Side-chain preferences of a minibinder against an Rrf2 family regulator

An arginine stands out on one helix of the target, a bacterial Rrf2 family transcriptional regulator, placing a long, positively charged side chain beside a patch of proline and aromatic rings. The designs compared here are variants of a 94-residue minibinder directed at this surface. All structures and effects on binding are computed rather than measured.

The target sequence is: MKLSSKGRYAVRALFDIAFYNEGRPTQVKDIAERQGIPPRFLEQIFQELKRAGIVGSKRGPQGGYLLAQSADAIRLGDIVRALEGPISLGGEESVDVDALETNQRSPRTRSEAATPRASAATRRPRRDSRGGQLATDSVFRDLSAQVEACFDAITVADVCARAHQLGIKKPHPQGYVYVI

The starting binder sequence is: MGEAYEILERLEKDENATILDAARLHSFIMDKDVKDLELYIRTMHLFMAVIARKGLTDQSRMFLNFGFKEFKKEMPKDLAKELKKEVKEYIASQ

Predicted structure:
């Protein structure tokens, strides 16, 4: 699992609005120029973020995209989920630990057998291997939760704070200062 | 539209052209509303040529897919289908 290029562009765009304009409406053209993002792709990103409630838009000459929440309330995890879907290390969503607890009846005797049978022909001796899959899937679910927590621990405000630590200057109140 | 073709022809000859250069040309074409099928097809081929030189990355895949997605809205369906097949086969070969 990795942060996609779209996700990285989205974080840069939200940083731009927060850092250079304090979250207020900022035109796509200005963000695209500062961040080196093709304007059409940036517009797509903003529409996705708007559907997720992370940004809003304002029409008119003083318009553009704005943060819908303060920069310290927008987590990197929110951005990733809006653009990429759930944060996960793997694709297995099959086995539910709760279903195991619910099915305490005759787990060893049936094997899904009384009814749930995959294929009549070759009964898998595979309950033992299913136990191994249950264990490994549980571990990967825990790791996925830890990864998600890492993304949720960092906000757009933290990115702005890092920019200050790196010496990136905010624009003068009446103008812009770019750091490329 | 002459300016879009001038940019395209320059980038087609530039061995150092980047995926961002191709993506900016795509944005220019769409923003000027230049409805020219040859221009769309050659711009998609430019994306692929850049990927052939510089490699398939998450970024280049994203821009290739987005560029095609926008151009196909302005193309006849049968031509868009052929171009989609070409793009898919190209990505699969990388």

The arginine is target R40, and the starting binder surrounds it with S27, M30 and D31 from helix 2 and F66 and E70 from helix 4. Helix 2 also covers target P38, while helix 4 extends across target F41 and Y9 to S5. Each round alters the working design, meaning the best variant so far, and is judged against it.

When it comes to D31G, in binder helix 2, predicted binding gets worse. The aspartate lies against target R40 and forms a salt bridge with it, whereas the glycine variant cannot be placed reliably. The lost charge may matter, as may the tendency of glycine to loosen a helix.

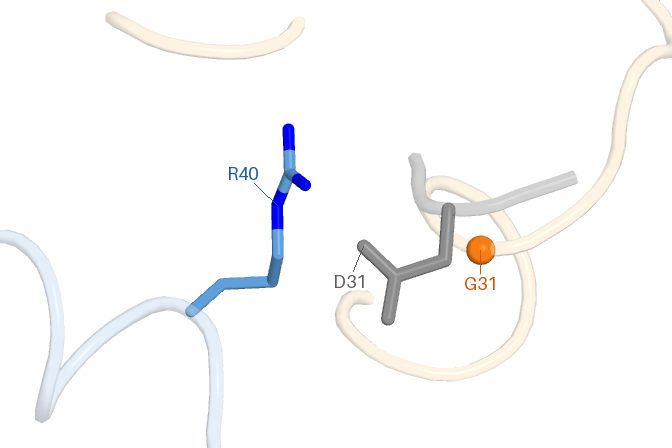
The D31G substitution beside target R40, with the old side chain in gray, the new residue in orange and the target in blue. In every panel, a dashed line is a polar contact in that particular model; the description keeps to bonds found in a majority of the models.

On the matter of F63Y, in helix 4, modelled binding suffers. The phenylalanine rests among target Y9, P38 and F41. No dependable pose emerges for the tyrosine variant, but its added hydroxyl plausibly fits poorly among these largely nonpolar rings.

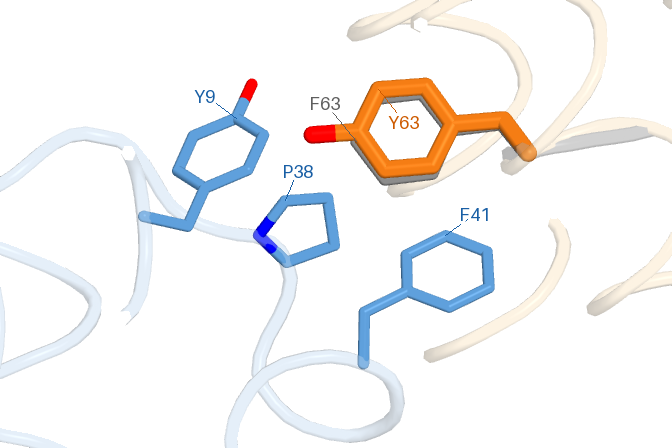
F63Y laid onto the earlier pose, with target Y9, P38 and F41.

As for K69F, also in helix 4, the binder is predicted to end up binding worse. The lysine has no consistent contact with the target and the variant's placement is uncertain, so contacts do not explain the loss. The starting sequence remains the working design.

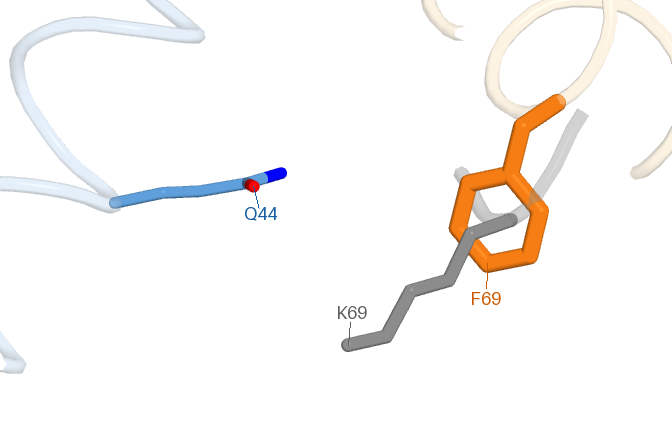
K69F with target Q44.

The next round introduces R24N in helix 2, and predicted affinity improves. The arginine has no stable partner, while the asparagine just grazes target P38 and P39. So faint a contact explains little, although removing a long cationic side chain near a site containing R40 may help. N24 enters the working design.

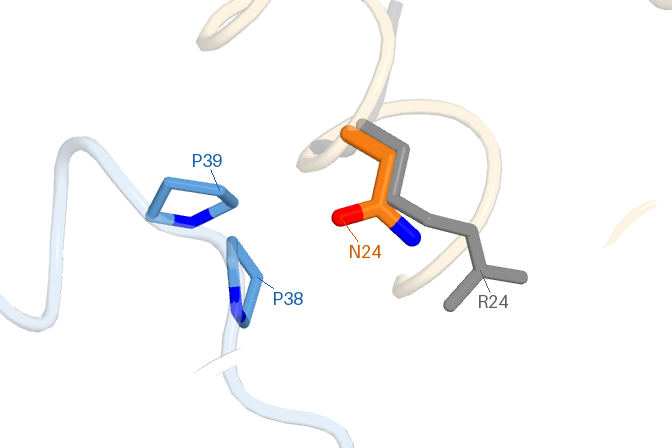
R24N with target P38 and P39.

F66Y, within the binding region of helix 4, strongly disfavors computed binding. The phenylalanine lies against target R40, F41 and Q44, and the variant has no well-defined pose. This position probably lacks either the room or a hydrogen-bond partner for the extra hydroxyl.

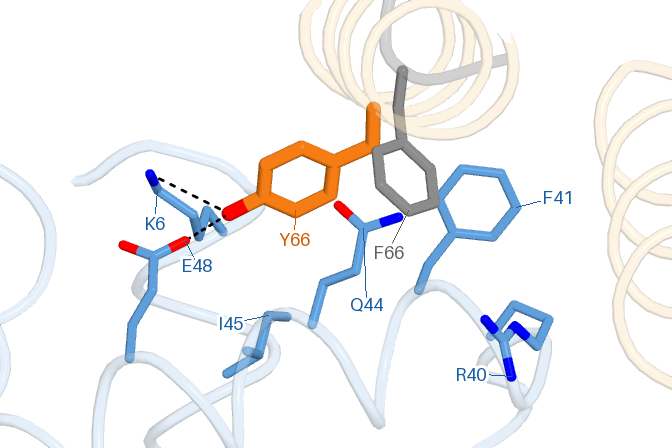
F66Y with nearby target residues, including R40, F41 and Q44.

Now, when it comes to A23P, predicted binding gets much worse. The small alanine in helix 2 fits against target P38. Proline lacks the backbone hydrogen that a helix needs, so distortion of the binder is a likely cause, though no trustworthy pose confirms it.

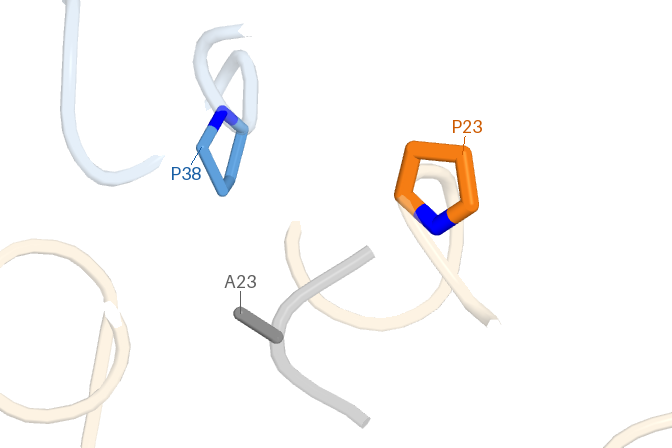
A23P laid onto the earlier pose, with target P38.

On the matter of L20Y in helix 2 together with Q59M in helix 4, modelled binding suffers greatly. The leucine covers target P38 and the glutamine hydrogen-bonds to target Y9, while the variant's pose is unresolved. Added bulk at 20 or lost polarity at 59 could be responsible, and this round cannot separate them.

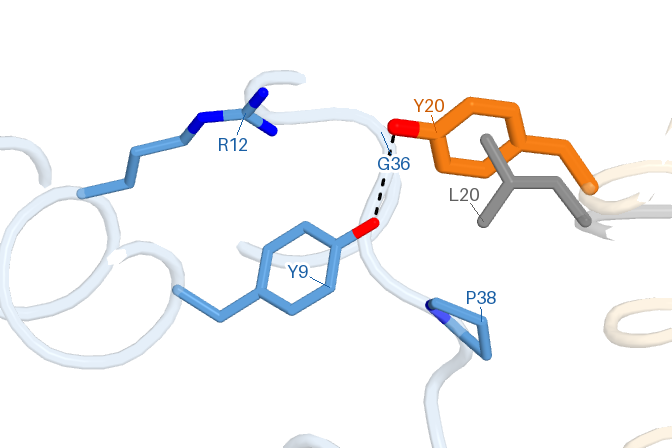
L20Y with target Y9, R12, G36 and P38.

As for N24L, in helix 2, the binder is expected to bind worse. Leucine settles against target P38, where asparagine only brushes P38 and P39. Closer packing thus brings no advantage, suggesting that this edge of the interface suits a small, neutral, polar residue. N24 stays.

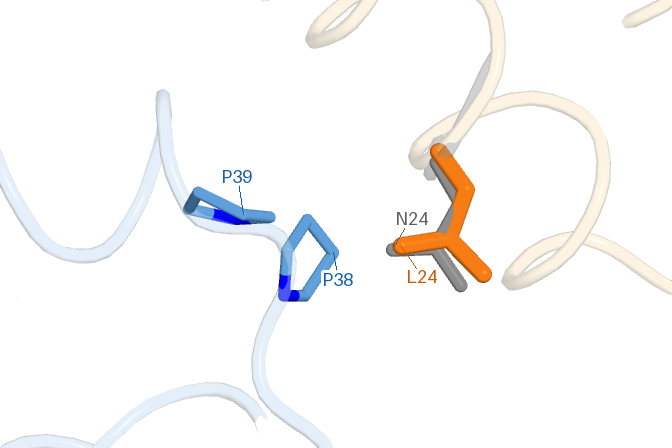
N24L with target P38 and P39.

The following round introduces Q59F in helix 4, and predicted affinity falls sharply. Phenylalanine cannot reproduce the glutamine's hydrogen bond to target Y9, and its ring may crowd the site. Both explanations are inferences, since the variant lacks a reliable placement.

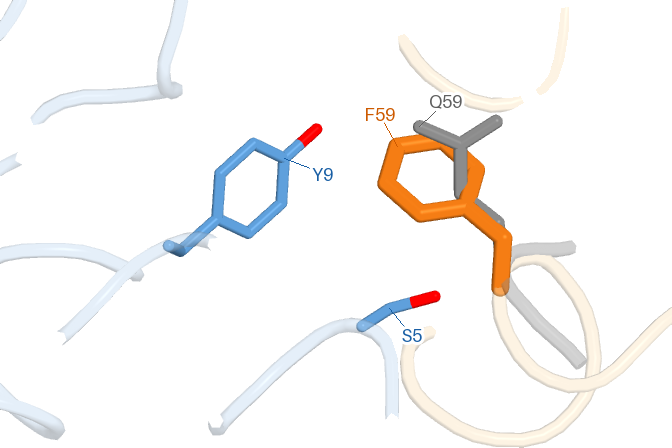
Q59F with target S5 and Y9.

D58W, within the binding region of helix 4, strongly disfavors modelled binding. The aspartate forms a salt bridge with target K2 and hydrogen-bonds to the side chain and backbone of target S5. The variant finds no convincing pose, presumably because a bulky indole cannot replace a carboxylate in this polar network.

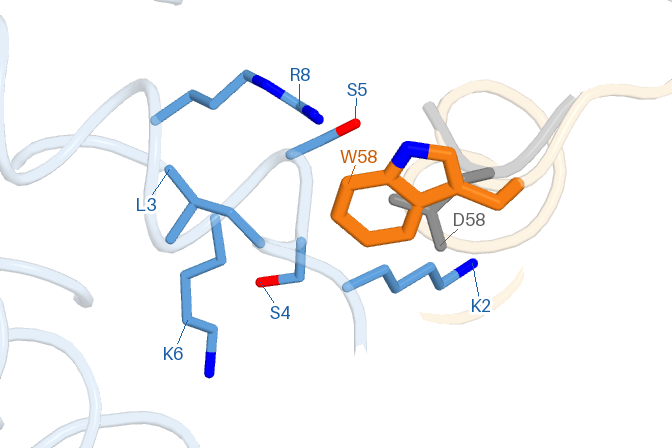
D58W laid onto the earlier pose, with target residues including K2, S4 and S5.

When it comes to F63L, in helix 4, predicted binding stays about where it was. Leucine keeps the contacts with target P38 and F41 but gives up Y9. Read alongside F63Y, this suggests that nonpolar character matters more here than aromaticity. The working design retains F63.

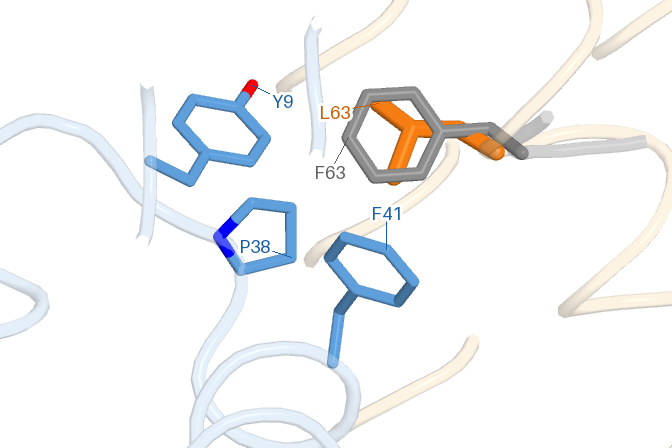
F63L with target Y9, P38 and F41.

On the matter of D31E in helix 2 combined with D58E in helix 4, computed binding improves. Position 31 loses its salt bridge to target R40 and has no lasting contact. E58 gives up the bridge to target K2, keeps the hydrogen bonds to S5 and now leans on S4, while binder Q59 gains contact with target S5. The longer acid at 58 may fit this segment better, but neither substitution can be credited alone. Both are carried forward.

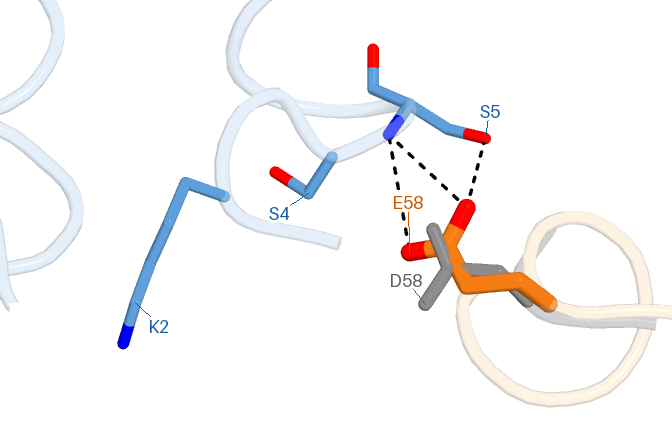
D58E with target K2, S4 and S5.

As for Q59E, in helix 4, the binder is predicted to end up binding better. Glutamate preserves the contact with target S5 and the hydrogen bond to Y9, and also packs against that tyrosine. A carboxylate of nearly the same shape may be a better acceptor for the tyrosine hydroxyl. E59 joins the working design.

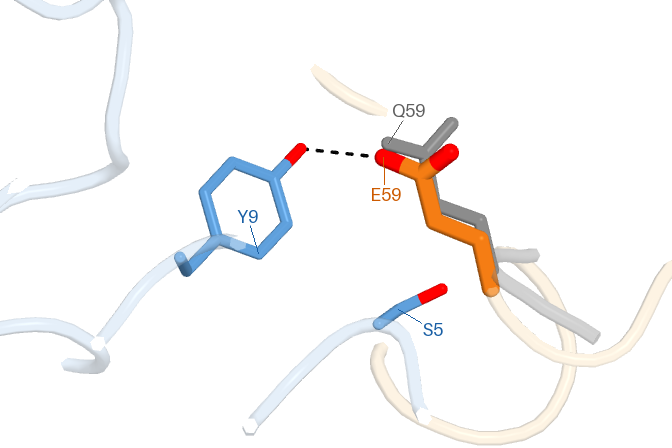
Q59E with target S5 and Y9.

With E70Q, further along helix 4, predicted affinity drops steeply. The glutamate lies against target R40 and forms a salt bridge with it, whereas glutamine holds no steady contact. Because the two side chains are similar in size, the loss points to charge.

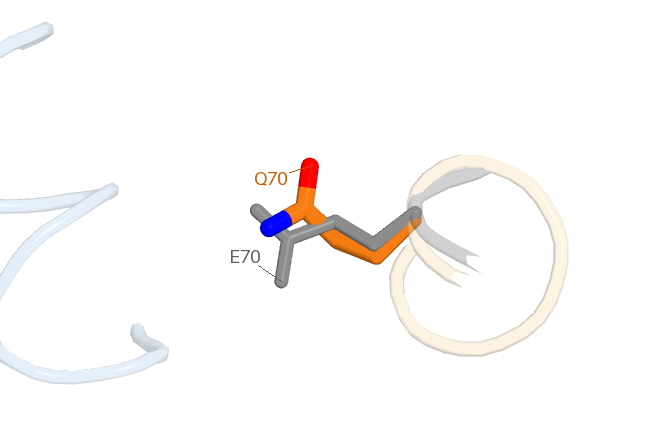
E70Q, with the old binder laid onto the new pose.

E70R, at the same position in the binding region, strongly disfavors computed binding. The acidic partner of target R40 becomes a like charge, and the complex is no longer well defined. Repulsion may compound the loss of the salt bridge. E70 is retained.

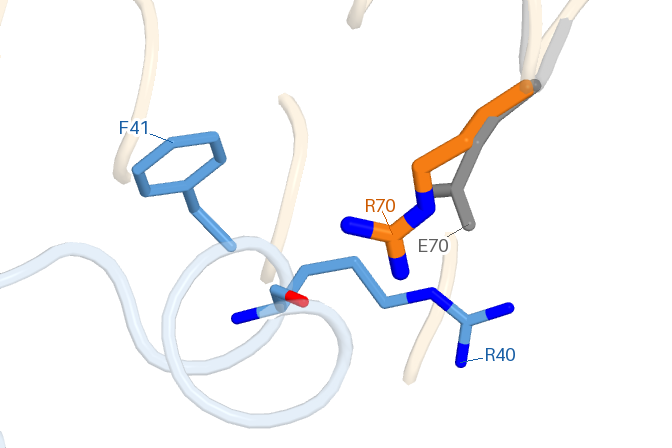
E70R laid onto the earlier pose, with target R40 and F41.

Now, when it comes to M30D, in helix 2, predicted binding gets worse. Like methionine, aspartate lies against target R40, and it adds a salt bridge, but binder E70 loses its packing against that arginine. The acids may compete for R40, or methionine may better shelter its aliphatic stem.

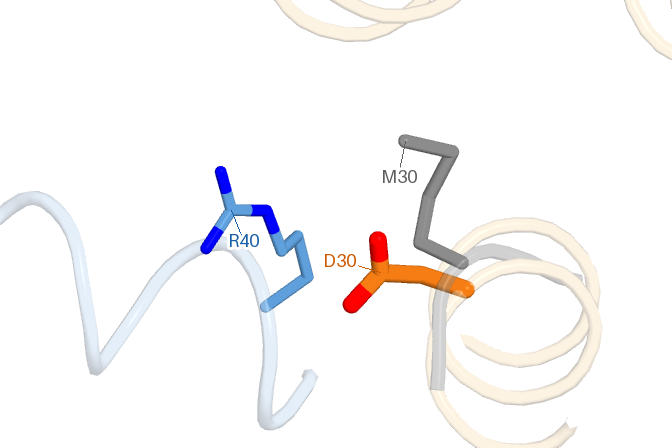
M30D and target R40, with the old binder laid onto the new pose.

On the matter of N24R with H26F, both in helix 2, modelled binding suffers greatly. Arginine skims target G36 and P38 in place of P38 and P39, and phenylalanine meets target R40 as histidine does. In helix 4, binder E58 and E59 lose their packing against target S4 and Y9 respectively, hinting at a shifted fit. The reversal at 24 probably contributes, given the earlier R24N result, but the share due to H26F is unknown.

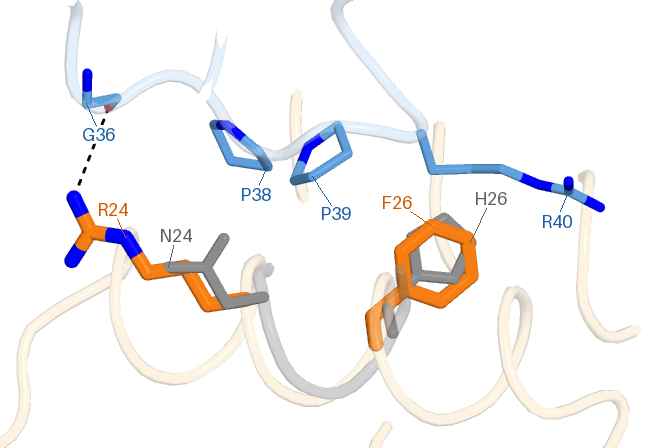
N24R and H26F with target G36, P38, P39 and R40.

The best design of the series carries R24N, D31E, D58E and Q59E. Its interface is modelled with confidence, and it is predicted to bind far better than the start.

Its sequence is: MGEAYEILERLEKDENATILDAANLHSFIMEKDVKDLELYIRTMHLFMAVIARKGLTEESRMFLNFGFKEFKKEMPKDLAKELKKEVKEYIASQ

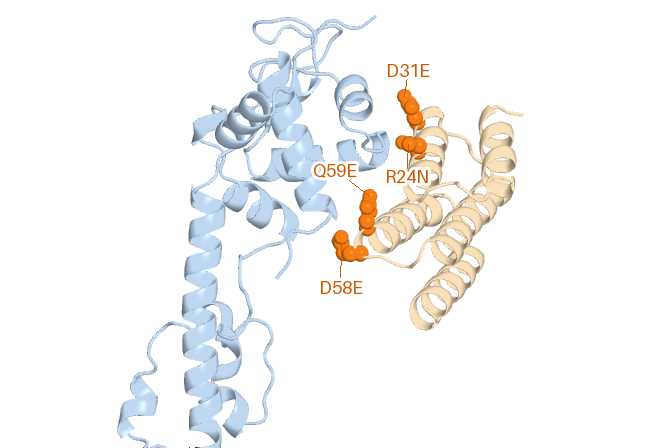
The whole final complex, with the target in pale blue, the binder in pale orange and side chains that differ from the start as orange spheres.

Taken together, the predictions favor a binder that meets target R40 with an acid at position 70 and surrounds it with H26, S27, M30 and F66, the serine hydrogen-bonding to its backbone. Beside this, they favor nonpolar cover: binder L20 and A23 over target P38, M62 over target Y9 and F41, and phenylalanine or leucine at 63 against target P38 and F41. Of these, S27 and M62 are supported by modelled contacts alone. Toward target S4, S5 and Y9, the preferred binder presents glutamates at 58 and 59, and at the peripheral position 24 asparagine ranks above arginine or leucine.

The predictions disfavor a neutral or positive replacement at binder position 70, tyrosine at 63 or 66, large aromatics at 58 or 59, and helix-weakening residues at 23 or 31. They also do not reward every salt bridge, since an acid at 30 gains one and fares worse, while the best design does without those once made from 31 and 58.